The target is a peroxiredoxin from Betaproteobacteria: MTPARGGLALMVWSCGPGDAERAATPFVVAQAAAALDLEVEMLFTARSVHWLLAAQQGTKLGFGSEQLPVRDYLQACADAGVRILACSQALAARGLGRDALASQCAGLGGTVAFVERTQDPRWRALVF

The starting design is a 75-residue minibinder: SSIRSQYLDFLAEATEEADTLGEFMRLLREKLEENGITREDLKAAMNNPDDPDADEGWDRFIEIAEEMGRKFSSQ

Structure prediction before any mutation:
């Protein structure tokens, strides 16, 4: 019987269009957490929902010679078991629905679920 | 001495040494390669649910991740 593992909830909200260099950081943190066998959940909200759009998959994130397209960061996280969620309210504010999301996105989420993570002692939360 | 502990050491070292996230990723990869740790080795070691250092490792990871956020997201 495997004991329960810890979880890391990431909210990504402060990096939107024009912030591509620093937008890679939450993905790298999520991958590092998954390598420690943490359950990892990412909620993209506000302007940061931009990075989950299918149309944005080719945009390069990060710094210097290690820049990679958004799809590479999304795929690496999904392959590591990271649950990637788009805020439904943030999509609605842009006139978009679920069909605008990249295939690596696991579904829709919201800030209430993120707040619940912050109250659960088996979870830690980070905001970007 | 565990692979979990080594990984956390490398994360902390790469965070301190790198000026950019790209440099951090390259340094972390180099540290793993220099010590003969493959992705498969790391995955196998991390799938040990009975690791006695898991809780302490979690707190340590969170401190490193907060520093990564401050260092690489505020530039």
């Amino acid at each position: 019987m495997t004991p329960a593992r810890g979880g890391l909830a990431l909210m990504v909200w402060s990096c939107g269009p024009g912030d591509a260099e620093r937008a890679a950081t939450p993905f790298v943190v999520a991958q590092a957490a998954a390598a420690l066998d943490l359950e990892v959940e990412m909620l993209f909200t506000a302007r940061s929902v931009h990075w989950l759009l299918a149309a944005q998959q080719g945009t390069k994130l990060g710094f210097g010679s290690e820049q990679l397209p958004v799809r590479d960061y999304l795929q690496a996280c999904a392959d590591a078991g990271v649950r990637i969620l788009a805020c439904s309210q943030a999509l609605a504010a842009r006139g978009l629905g679920r069909d605008a999301l990249a295939s690596q996105c696991a579904g829709l989420g919201g800030t209430v679920a993120f707040v619940e993570r912050t109250q659960d002692p088996r979870w830690r939360a980070l905001v970007f | 001495s565990s692979i979990r502990s080594q990984y956390l050491d490398f994360l902390a070292e790469a965070t301190e040494e790198a000026d950019t996230l790209g440099e951090f990723m390259r340094l972390l990869r180099e540290k793993l390669e220099e010590n003969g740790i493959t992705r498969e080795d790391l995955k196998a070691a991390m799938n040990n649910p009975d690791d006695p250092d898991a809780d302490e490792g979690w707190d340590r990871f969170i401190e490193i991740a907060e520093e990564m956020g401050r260092k690489f997201s505020s530039q």

Every structure and every effect on binding described here comes from computation, not from experiment.

The swap M25Q replaces a methionine in binder helix 2 that rests against target V28. Is its predicted effect on affinity enhancing, neutral or detrimental?

Enhancing, and the variant becomes the running best. Q25 still rests against V28, so the contacts alone don't explain the gain. Glutamine keeps much of methionine's reach, and its polar tip may better suit a spot near target E66 and Y73.

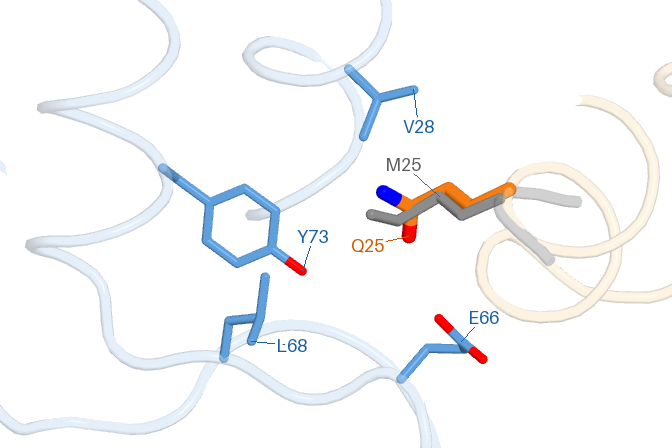
Binder swap M25Q is shown with the old side chain in gray, the new one in orange, and target V28, E66, L68 and Y73 in blue. Each close-up shows one of several predicted models, with close polar atoms joined by dashes; only those that persist from model to model count as bonds in the text.

Binder S73, in helix 4, only grazes target R22, T25 and F128. Should the S73W variant be considered a predicted downgrade from the running best?

Yes, a downgrade. The tryptophan lies against target C15, R22, P26 and F128, but the salt bridge from binder R29 to target E66 disappears. Making room for the large ring may shift the binder at the expense of contacts elsewhere.

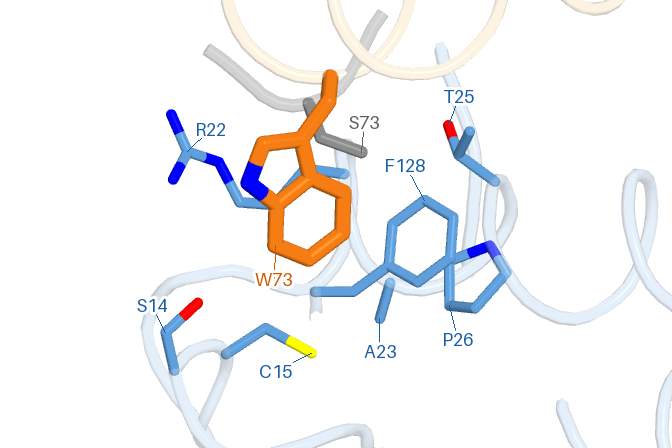
Binder swap S73W is shown with target C15, R22, T25, P26 and F128.

Binder F61, in helix 4, nestles among target A32, A33, L36 and L38. What is the modelled effect of F61H on binding?

Strongly negative. The variant cannot be placed reliably on the target, so its contacts are unknown. Histidine is smaller and more polar than phenylalanine, and this hydrophobic patch probably offers its nitrogens no hydrogen-bond partners.

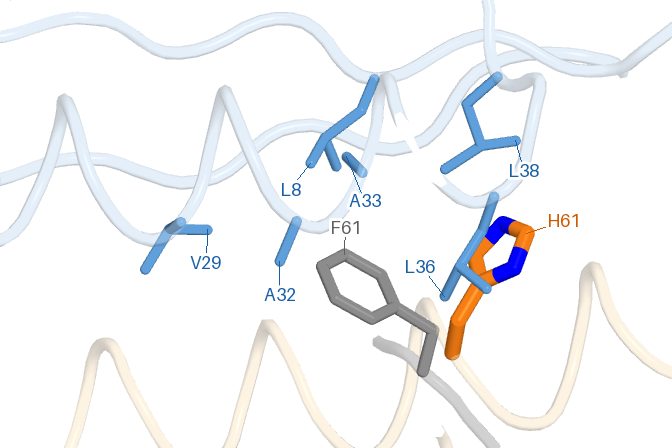
Binder swap F61H is shown with target A32, A33, L36 and L38.

F61I changes the same phenylalanine, while Q75K changes the binder's last residue, which touches target R22. Where is this variant predicted to land relative to the running best?

Far below it, with no dependable bound structure. Isoleucine is hydrophobic, but its short, branched shape may not cover the patch as a flat ring does. Lysine could also repel R22, so neither swap can be blamed alone.

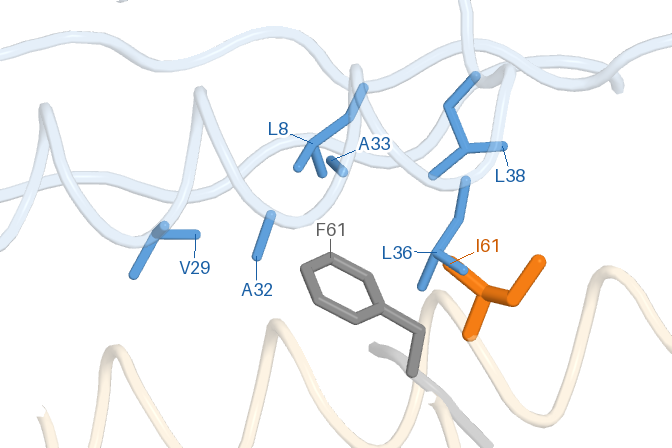
Binder swap F61I is shown with target A32, A33, L36 and L38.

Binder Y7 in helix 1 touches target A35 and L36, binder L21 in helix 2 touches target A24, T25 and V28, and binder D50 sits in a loop without a lasting contact. Do Y7M, L21H and D50W together raise predicted binding?

They don't; they lower it sharply, and the binder's placement becomes uncertain. A polar histidine against a largely nonpolar surface and the loss of the tyrosine ring are both plausible causes.

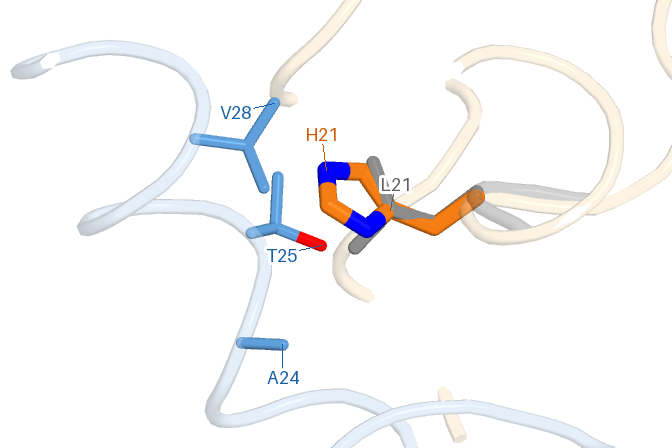
Binder swap L21H, overlaid on the earlier design's pose, is shown with target A24, T25 and V28.

Q25N shortens the binder glutamine that lies against target V28. Is the computed effect on affinity enhancing, neutral or detrimental?

Severely detrimental, leaving no trustworthy model of the complex. Asparagine keeps the amide but has one methylene fewer. This suggests that polarity is not enough here, and that the side chain also needs the length to reach across V28.

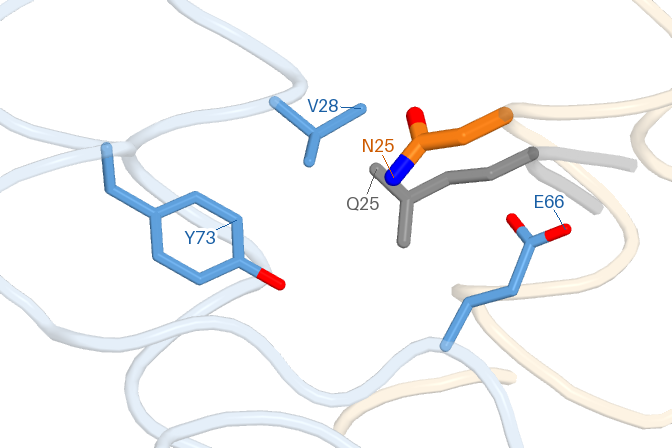
Binder swap Q25N is shown with target V28, E66 and Y73.

Y7I, L21Q and F61M alter the binder's contacts with target A35 and L36, with target A24, T25 and V28, and with the target patch around A33 and L38, respectively. Is this variant expected to be a downgrade from the running best?

Yes, a large one, and no clear binding arrangement emerges. Two aromatic rings vanish and a leucine turns polar, which probably erodes hydrophobic packing along the target helix. Each swap's share is unknown.

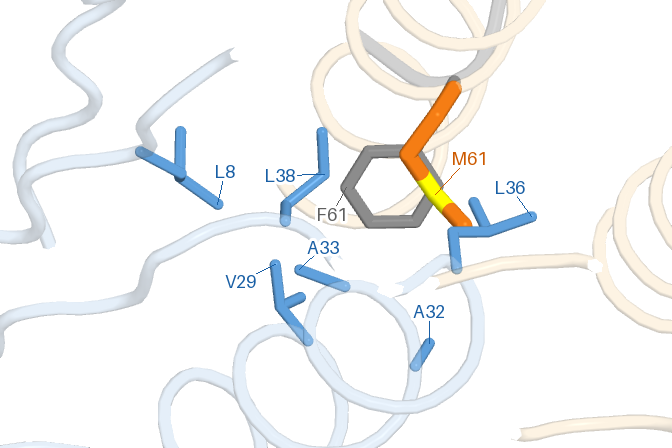
Binder swap F61M, overlaid on the earlier design's pose, is shown with target A32, A33, L36 and L38.

Binder Q25 touches target V28, and the binder's own E66, in helix 4, touches target L126. What is the predicted effect on binding of Q25L together with E66H?

Very negative, with the binder's position left unresolved. Leucine lacks glutamine's polar tip and branches where glutamine is slender, which may matter at this spot. Losing the binder's glutamate could be just as responsible.

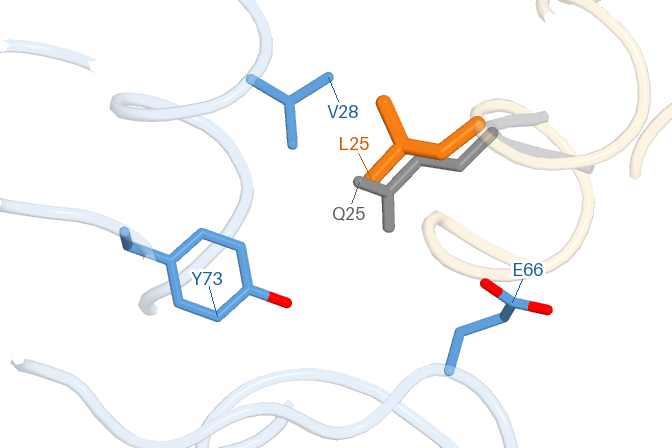
Binder swap Q25L, overlaid on the earlier design's pose, is shown with target V28, E66 and Y73.

L21I reshapes the binder leucine lying on target A24, T25 and V28, and N47R replaces a helix 3 residue that brushes target D37. Where does the prediction put this variant relative to the running best?

Above it, so both swaps are kept. I21 holds on to T25 and V28, while R47 still only brushes D37. Isoleucine may fit more snugly, or arginine may add a loose attraction to the aspartate, but the contacts don't settle it.

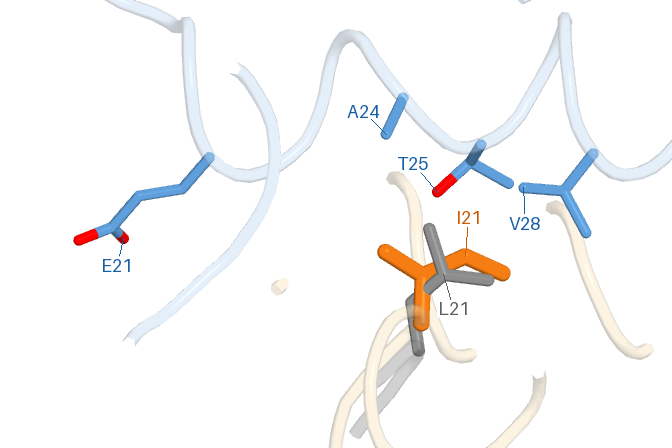
Binder swap L21I is shown with target E21, A24, T25 and V28.

Binder L8 in helix 1 leans on target L36, and binder I62 in helix 4 leans on target R124. Do L8I and I62F together raise modelled binding?

They do, and both are carried forward. I8 keeps the contact with L36, while F62 spreads across target L8, R124, A125 and L126. A broad ring covering these strand residues is the likelier source of the gain, although neither swap is tested alone.

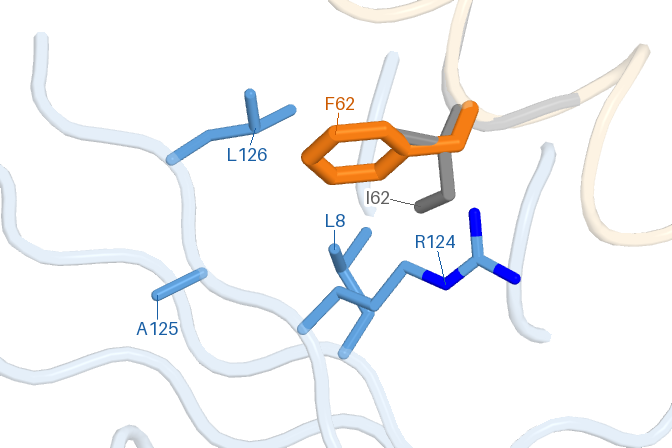
Binder swap I62F is shown with target L8, R124, A125 and L126.

Binder R39 in helix 3 has no consistent target contact. In helix 4, binder G69 and S73 both skim target T25 and F128, and S73 also skims target R22. Are R39P, G69Q and S73N together enhancing, neutral or detrimental for predicted affinity?

Enhancing, and all three join the running best. Q69 hydrogen-bonds to the backbone of target V127, N73 hydrogen-bonds to R22 through both backbone and side chain, and both press against F128. P39 stays out of the interface. The two amides plausibly secure a loosely held region, though the credit belongs to the set.

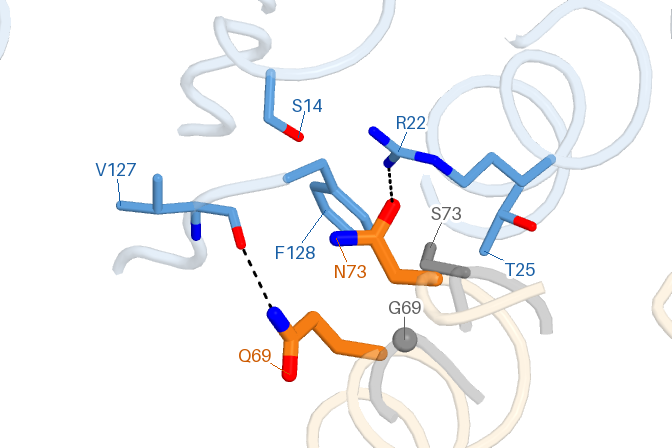
Binder swaps S73N and G69Q are shown with target R22, T25, V127 and F128.

Binder R29 in helix 2 forms a salt bridge with target E66, and binder M46 in helix 3 touches target L36. Does the variant with R29D and M46F count as a predicted downgrade?

Yes, a steep one. D29 has no stable contact, while F46 stays on L36. Binder R26 takes up a salt bridge with target E66, and binder L11 loses target A32. Reversing the charge near a glutamate is a likely cost, and the bulkier F46 may also disturb the fit.

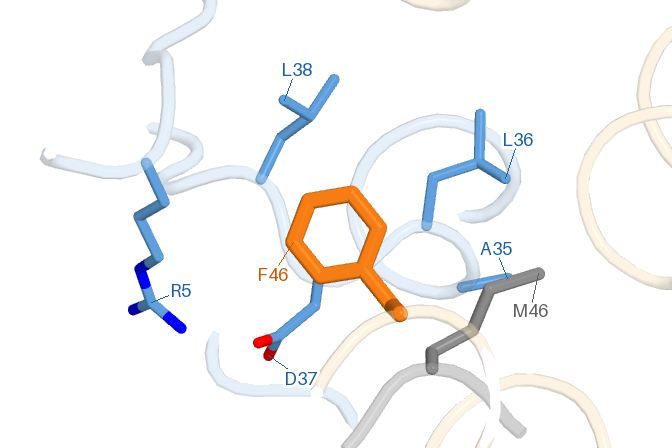
Binder swap M46F is shown with target R5, A35, L36, D37 and L38.

Y7N replaces the binder tyrosine on target A35 and L36, and T20S trims a binder loop residue that touches target F63. What is their computed effect on binding?

Heavily negative, and the variant has no convincing position on the target. Both swaps remove nonpolar surface, a ring in one case and a methyl group in the other, so either may weaken the packing.

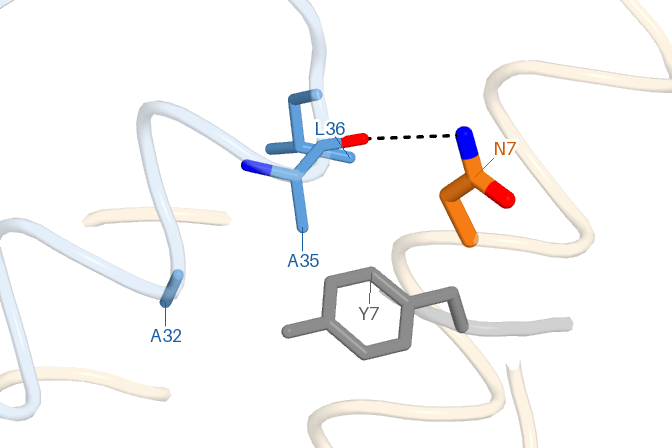
Binder swap Y7N is shown with target A32, A35 and L36.

Binder L11 in helix 1 touches target A32, binder F61 covers the patch around it, and binder F72 in helix 4 meets target T25 through packing and a backbone hydrogen bond. Where is a variant with L11I, F61P and F72L expected to land relative to the running best?

Far below it, with no reliable complex to inspect. Proline is a natural suspect because it removes the aromatic ring and tends to break helices, but the other swaps may contribute.

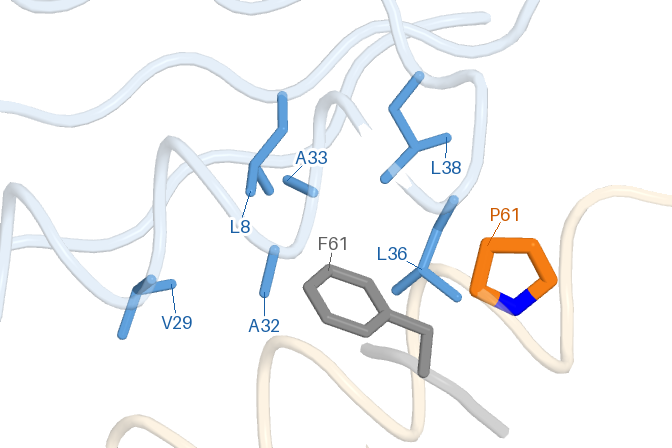
Binder swap F61P is shown with target A32, A33, L36 and L38.

In the running best, binder Q25 touches target V28 and E66, and its helix 2 neighbor R26 also touches that glutamate. Do Q25I and R26N together raise predicted binding?

They don't; they lower it. Both positions keep their partners, and the backbone of binder M46 gains a hydrogen bond to target R5, but binder W58 loses target G6. Giving up a long polar side chain and a positive charge beside the glutamate may explain the drop.

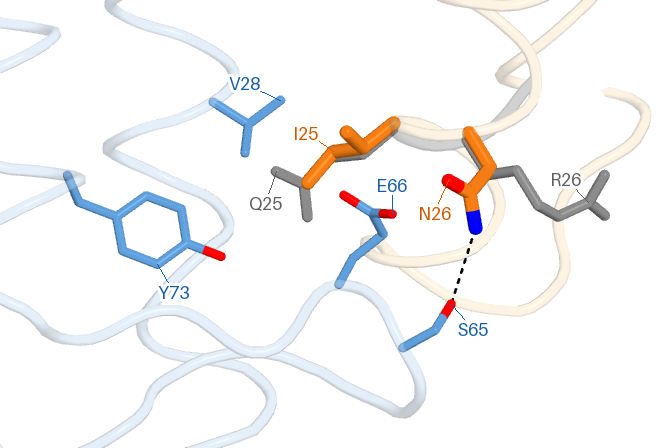
Binder swaps Q25I and R26N are shown with target V28, S65, E66 and Y73.

Binder M68, in helix 4, sits against target V29. Is M68Q enhancing, neutral or detrimental for modelled affinity?

Detrimental, even though Q68 still reaches V29 and binder Q75 picks up a contact with target F63. The exchange that helps at binder position 25 hurts here, probably because these surroundings are more hydrophobic and do not repay the amide for shedding water.

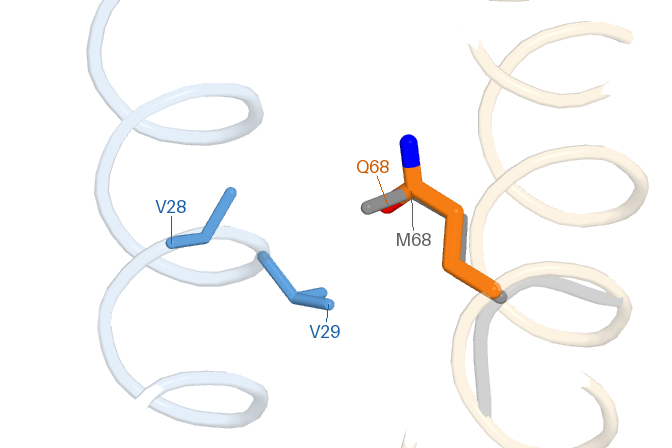
Binder swap M68Q is shown with target V28 and V29.

Binder R4 in helix 1 hydrogen-bonds to the backbone of target L36, and binder A65 in helix 4 lies just within reach of target V29 and L126. Is the variant with R4N and A65M a predicted downgrade from the running best?

Yes, a downgrade. N4 loses the hydrogen bond and only grazes L36. M65 settles against target V29 and A32, but binder L11 loses A32 and binder W58 loses target G6. Asparagine seems too short, and methionine may crowd the interface.

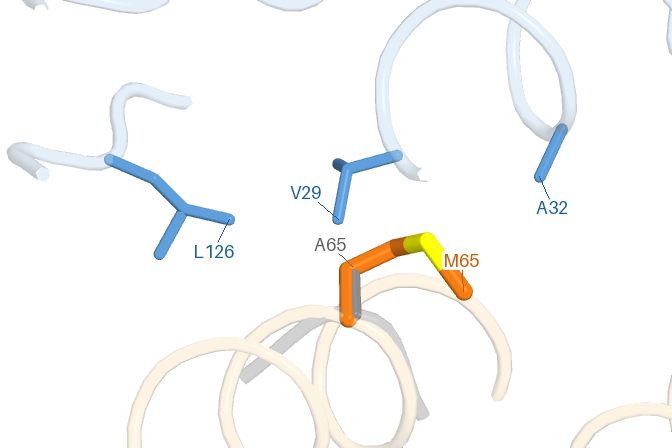
Binder swap A65M is shown with target V29, A32 and L126.

The best design overall is the one completed by R39P, G69Q and S73N, which also carries M25Q, L21I, N47R, L8I and I62F. It is predicted to bind far better than the starting design, and its interface is modelled with confidence.

Its sequence is: SSIRSQYIDFLAEATEEADTIGEFQRLLREKLEENGITPEDLKAAMRNPDDPDADEGWDRFFEIAEEMQRKFNSQ

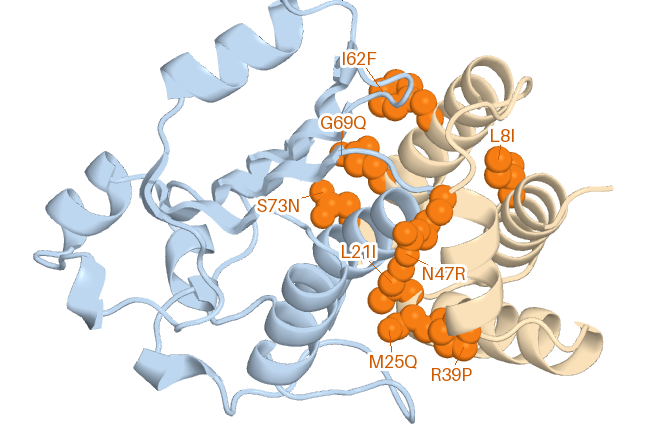
The whole final complex is shown with the target in pale blue, the binder in pale orange, and the side chains that differ from the start as orange spheres.

The predictions favor a binder that covers the target helix from T25 to L36 with hydrophobic side chains: Y7, I8, L11, I21, F24, M46, F61, M68 and F72. Phenylalanine at binder position 61 and methionine at 68 each outperform a more polar replacement tested alone. The best design also places an aromatic ring at 62 over the target's strand residues, with binder W58 on target G6 and L38.

Around this core, the predictions favor polar side chains of the right length and charge. On the binder, that means glutamine at 25, arginines at 26 and 29 beside target E66, arginine at 4 for the backbone of target L36, and amides at 69 and 73 for target V127 and R22. Binder D59 forms a salt bridge with target R124, though no variant tests it.

The predictions disfavor shortening binder Q25, putting tryptophan at 73, and every tested replacement of F61. With less certainty, because these swaps come in groups, they also disfavor losing the ring at binder position 7, a polar residue at 21, a negative charge at 29 and extra bulk at 65. Variants that gain contacts in one place while shedding established ones elsewhere tend to be predicted to bind less well.